Mutational analysis of a minibinder against a DUF4276 family protein

A tryptophan, set in a helix among lysines, glutamines and glutamates, was the most distinctive residue of the site studied here. The target was a DUF4276 family protein from Bacteroidota, and the starting design was an 80-residue minibinder that faced it with two helices. All structures and binding outcomes described below came from computation, and none was measured.

Target sequence: MKSIKYALIAEGYSEYKFIPVYLQRMTSSLGLQVKRSKIDLLKKQPSKSKVYNEAAKLGQSAFQDGAVLCLIGVDLDRPDQTPEQSDHTKELKKLENAVKPILKKYGHQIKLYVPVQAIEHWLAYQKYRLDDGKRPANNSLEKNHQDELKAFVYGDKKAKQWKIEEVAQTVAEKADFEELAKQSRSFDHFHKQIVTFLASYNNTTKP

Starting binder sequence: SSEEEDEARKDAIRERFNELREQLFAEEAVLIRAPEAEYRASGGGAGAKRELDRQTRAIKEMFAPKFDALEDEEERLLAQ

The tryptophan, W162, shared the helical part of the target site with K17, Q161, E165, E166, Q169 and T170, while loops supplied L42, K43, K44, Q45 and K160. Each variant carried one mutation in the binder and was compared with the baseline, meaning the best design up to that point.

1. With K60F in place, the binder was predicted to underperform the baseline by a wide margin. K60, on the second helix, had only grazed target E166 and T170, and the variant could not be placed reliably on the target. So light a contact did not readily explain the loss, although an aromatic ring may have been a poor substitute for a flexible, positive side chain beside these polar residues.

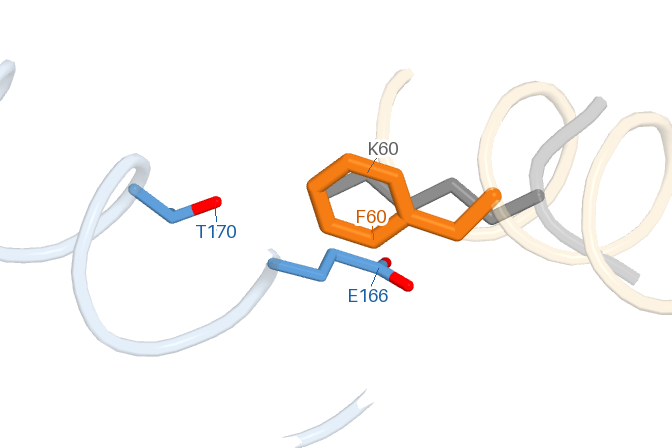
Close-up of K60F with target E166 and T170, with the old side chain in gray, the new one in orange and target residues in blue. Each close-up shows one of several predicted models, with close polar atoms joined by dashes; the text counts only contacts that most of the models share.

2. The E28K variant gave predicted affinity about equal to that of the baseline. On the first helix, E28 had lain close to the like charge of target E166, and lysine turned that pairing into a salt bridge. The apparent improvement in chemistry brought no clear benefit, perhaps because water screened the charges, and the mutation was not kept.

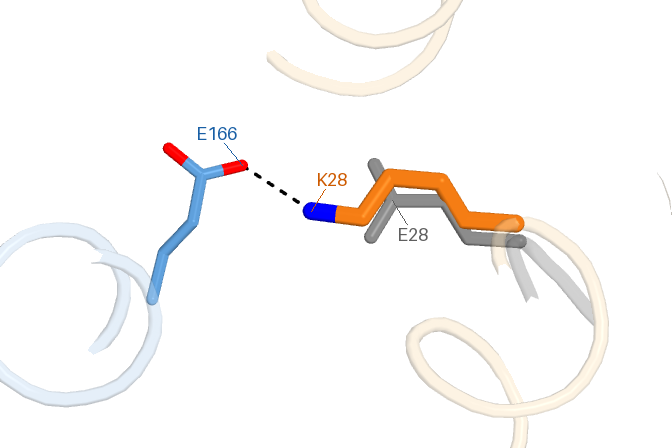
Close-up of E28K with target E166.

3. When R14E was introduced, computed affinity decreased sharply relative to the baseline. From the first helix, R14 had rested against target K43 and Q45, hydrogen bonding to the backbone of the former and also to the latter. The variant had no dependable binding mode. Glutamate is shorter and cannot donate hydrogen bonds, which probably outweighed any attraction to the lysines of this loop.

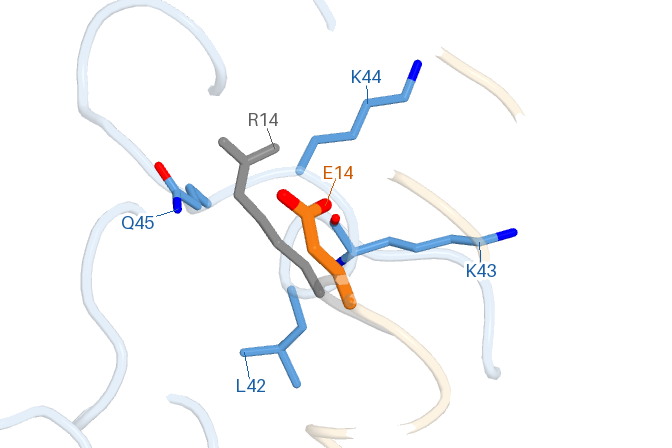
Close-up of R14E with target L42, K43, K44 and Q45.

4. Modelled binding strength for the F67Y variant was far lower than for the baseline. F67, on the second helix, had lain against target W162, whereas the tyrosine variant yielded no trustworthy complex. Since the two side chains differ only by a hydroxyl group, the position may have lacked either room or a hydrogen-bonding partner for it.

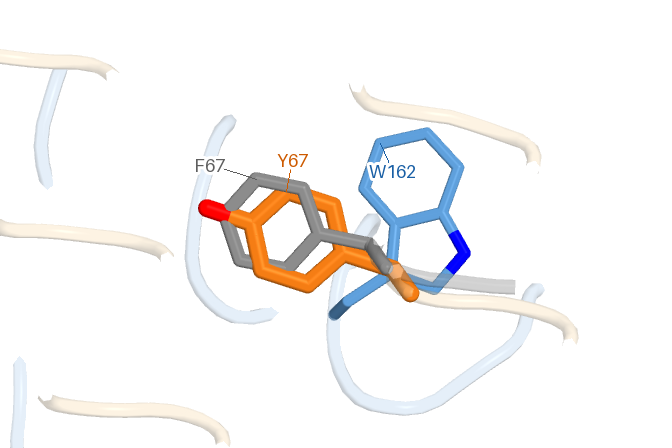
Close-up of F67Y with target W162.

5. With A48P in place, the binder was expected to roughly match the baseline. Neither alanine nor proline at this position in the second helix made lasting contact with the target. Proline often disturbs helices, but any distortion here seemed not to matter to the interface. Alanine was retained.

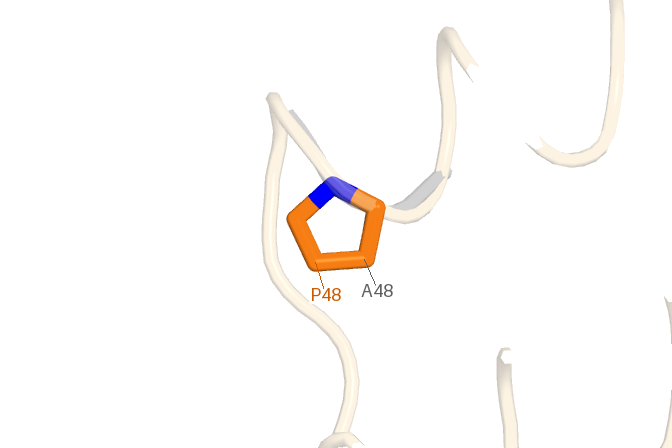
Close-up of A48P, with the old binder laid onto the new pose and no target residue near enough to be drawn.

6. The R14Y variant showed a large loss of predicted affinity. The hydrogen bonds of arginine to the target K43 backbone and Q45 had no identifiable replacement, as the binder's placement became uncertain. Tyrosine offers bulk and a hydroxyl donor, but its rigid ring presumably could not reproduce the reach and multiple donors of arginine.

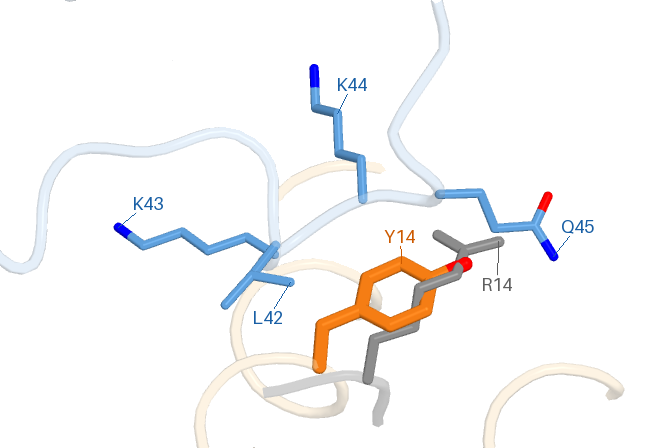
Close-up of R14Y with target L42, K43, K44 and Q45.

7. When R14I was introduced, computed affinity decreased relative to the baseline, though less severely than with glutamate or tyrosine. Isoleucine still touched target K43, but the hydrogen bonds and the contact with Q45 disappeared, as did a salt bridge between binder D11 and target K44. Together, the substitutions at position 14 suggested that nonpolar contact could preserve a binding mode, but that the loop was best served by a long hydrogen-bond donor.

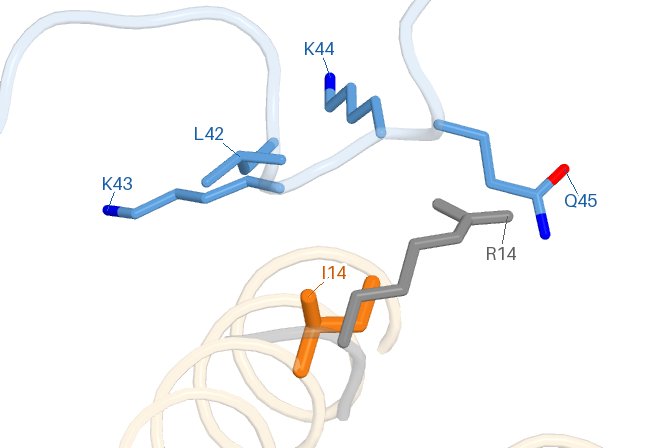
Close-up of R14I with target L42, K43, K44 and Q45.

8. Modelled binding strength for the F25S variant fell far below that of the baseline. The ring of F25, on the first helix, had covered parts of target K17, E165 and E166, and with serine no reliable complex emerged. Charged side chains have nonpolar stems against which a ring can settle, and serine was probably too small and polar to cover them.

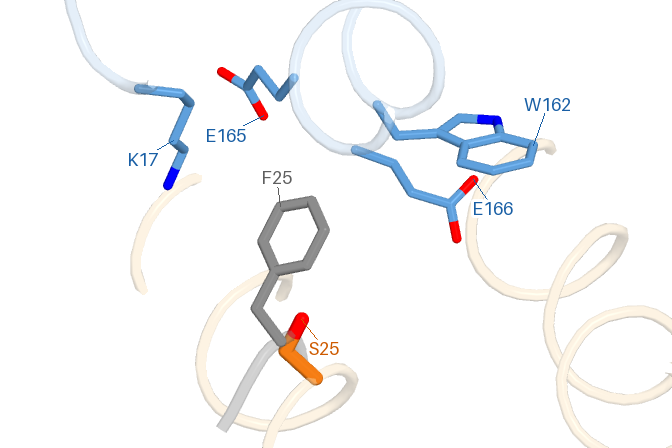
Close-up of F25S with target K17, W162, E165 and E166.

9. With E15W in place, the binder was predicted to perform about as well as the baseline. E15, on the first helix, had only brushed target K43, whereas tryptophan lay against both L42 and K43. Binder R21 also gained contact with target Q161 and W162, but the salt bridge from binder D11 to target K44 was lost. These changes may have offset one another, and the starting design remained the baseline.

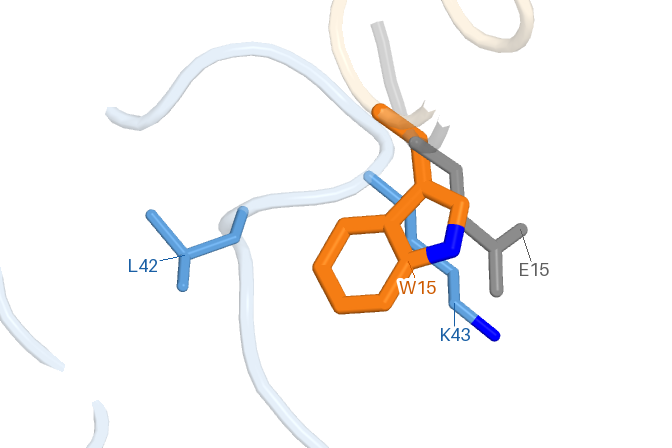
Close-up of E15W with target L42 and K43.

10. The E71D variant gave a gain in predicted affinity. On the second helix, E71 had contacted target K160 and hydrogen bonded to the backbone of Q161 and W162. Aspartate preserved these interactions and also nestled against W162. Binder R21 came into contact with the same tryptophan, while binder D11 lost its salt bridge to target K44. The shorter acid may have allowed a closer fit around W162, and this variant became the baseline.

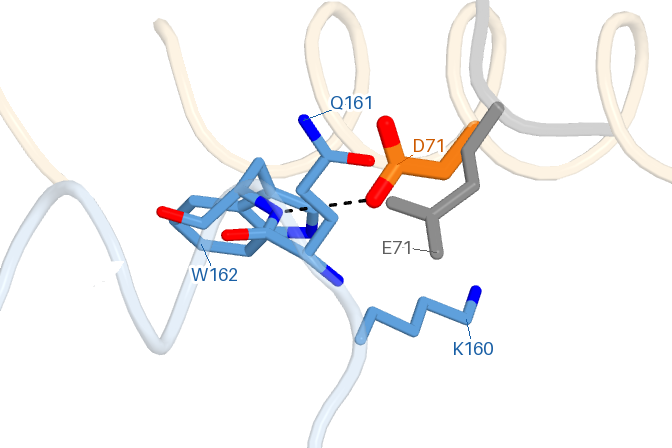
Close-up of E71D with target K160, Q161 and W162.

11. When D11R was added to the new baseline, computed affinity decreased steeply. D11, on the first helix, was by then only lightly touching target K43 and K44, yet the arginine variant could not be positioned with any certainty. A likely cause was repulsion from a long, positive side chain placed beside these lysines.

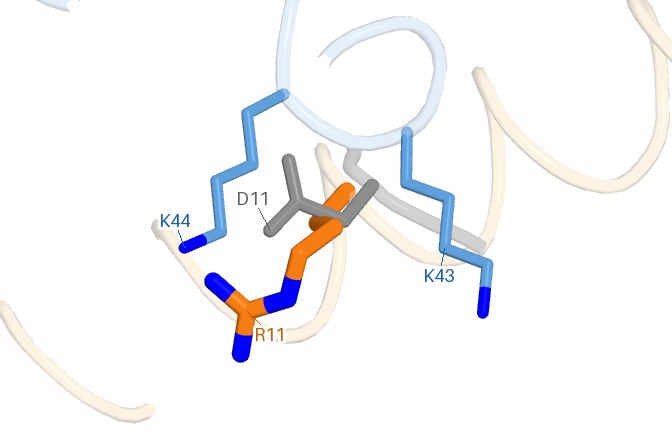
Close-up of D11R with target K43 and K44.

12. Modelled binding strength for the R21P variant was much lower than for the baseline. From the first helix, R21 had hydrogen bonded to target Q161, leaned against Q161 and W162, and formed a salt bridge with E165. No credible complex was obtained with proline. It removed the long, charged side chain and may also have bent the helix, and these effects could not be separated.

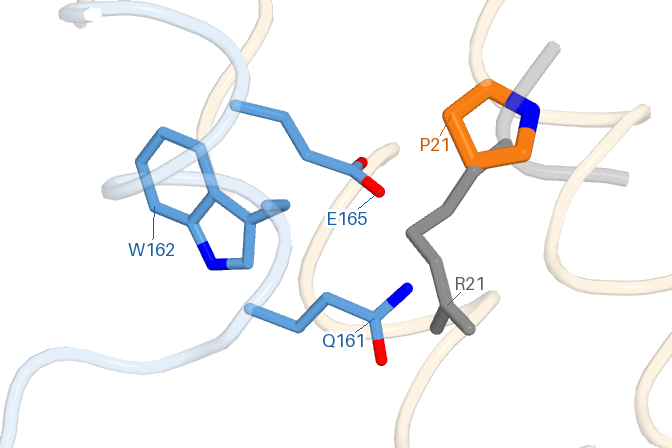
Close-up of R21P with target Q161, W162 and E165.

13. With D68E in place, the binder was predicted to outbind the baseline. D68, on the second helix, had formed a salt bridge with target K160 and had both touched and hydrogen bonded to W162. Glutamate kept all of this and additionally lay against K160, so its extra methylene seemed to add contact without sacrificing charge. The mutation was carried forward with E71D as the new baseline.

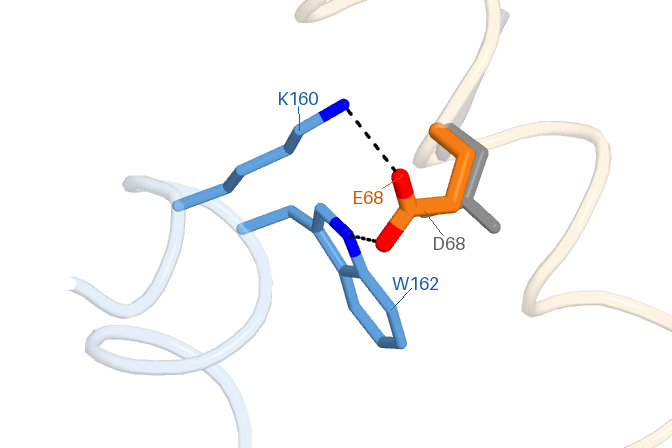
Close-up of D68E with target K160 and W162.

14. The E68Q variant showed a large loss of predicted affinity. Glutamine still touched and hydrogen bonded to target W162, but no longer paired with or lay against K160. Binder E75 formed a salt bridge with that lysine instead, and binder R21 lost contact with W162. Because glutamine is close to glutamate in size, and aspartate had also formed the salt bridge, negative charge appeared to be the main requirement at position 68.

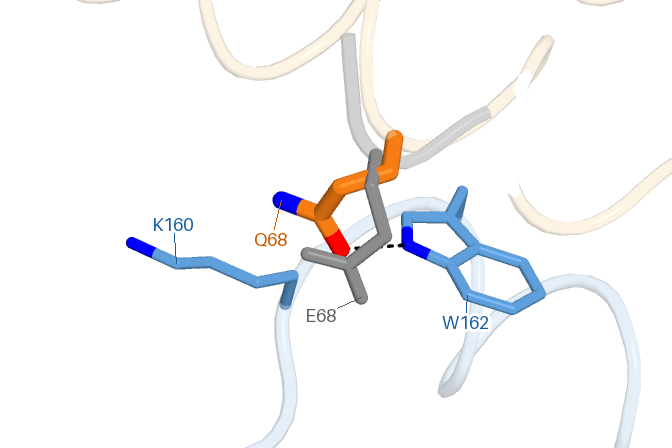
Close-up of E68Q with target K160 and W162.

15. When D72A was introduced, computed affinity decreased greatly relative to the baseline. In the baseline, D72 on the second helix had formed a salt bridge with target K160, whereas alanine made no persistent contact. Binder D11 regained its salt bridge with target K44, evidently without compensating. This suggested that K160 was best met by several acidic side chains together, and D72 was retained.

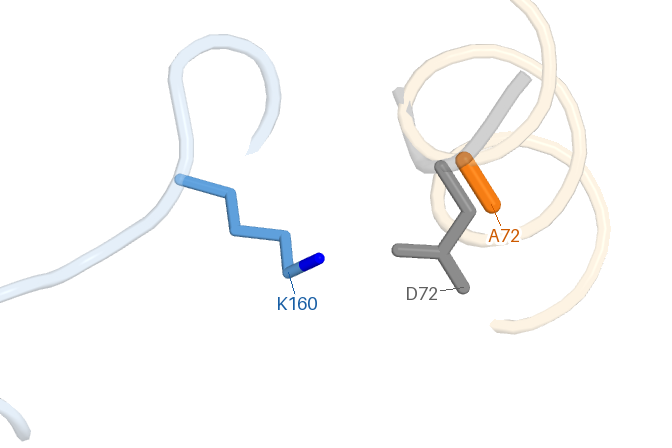
Close-up of D72A with target K160.

The best design overall combined E71D and D68E. It was predicted to bind far better than the starting design, and its interface was modelled with confidence.

Final binder sequence: SSEEEDEARKDAIRERFNELREQLFAEEAVLIRAPEAEYRASGGGAGAKRELDRQTRAIKEMFAPKFEALDDEEERLLAQ

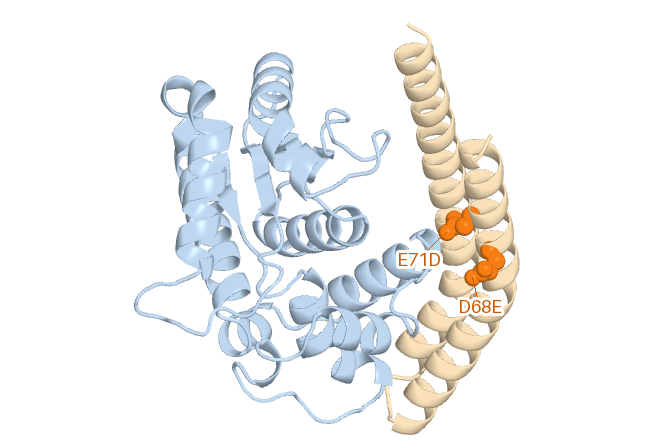
The whole final complex, with the target in pale blue, the binder in pale orange and the side chains that differ from the start as orange spheres.

The predictions favored a binder that fitted closely around target W162 and met target K160 with negative charge. On the second helix, this meant phenylalanine at 67, glutamate at 68, and aspartate at 71 and 72, with A64 also touching the tryptophan. On the first helix, they favored arginine at 14 for hydrogen bonds to the target K43–Q45 loop, arginine at 21 for target Q161, W162 and E165, and a large nonpolar ring at 25 over target E165 and E166. Binder K60, which hydrogen bonded to target T170 in the final model, was better left as lysine than made aromatic. The changes to avoid were neutralizing 68 or 72, adding a hydroxyl at 67, replacing R14, shrinking F25, and placing proline at 21 or arginine at 11. Extra bulk at 15, charge reversal at 28 and proline at 48 were tolerated but offered no predicted advantage.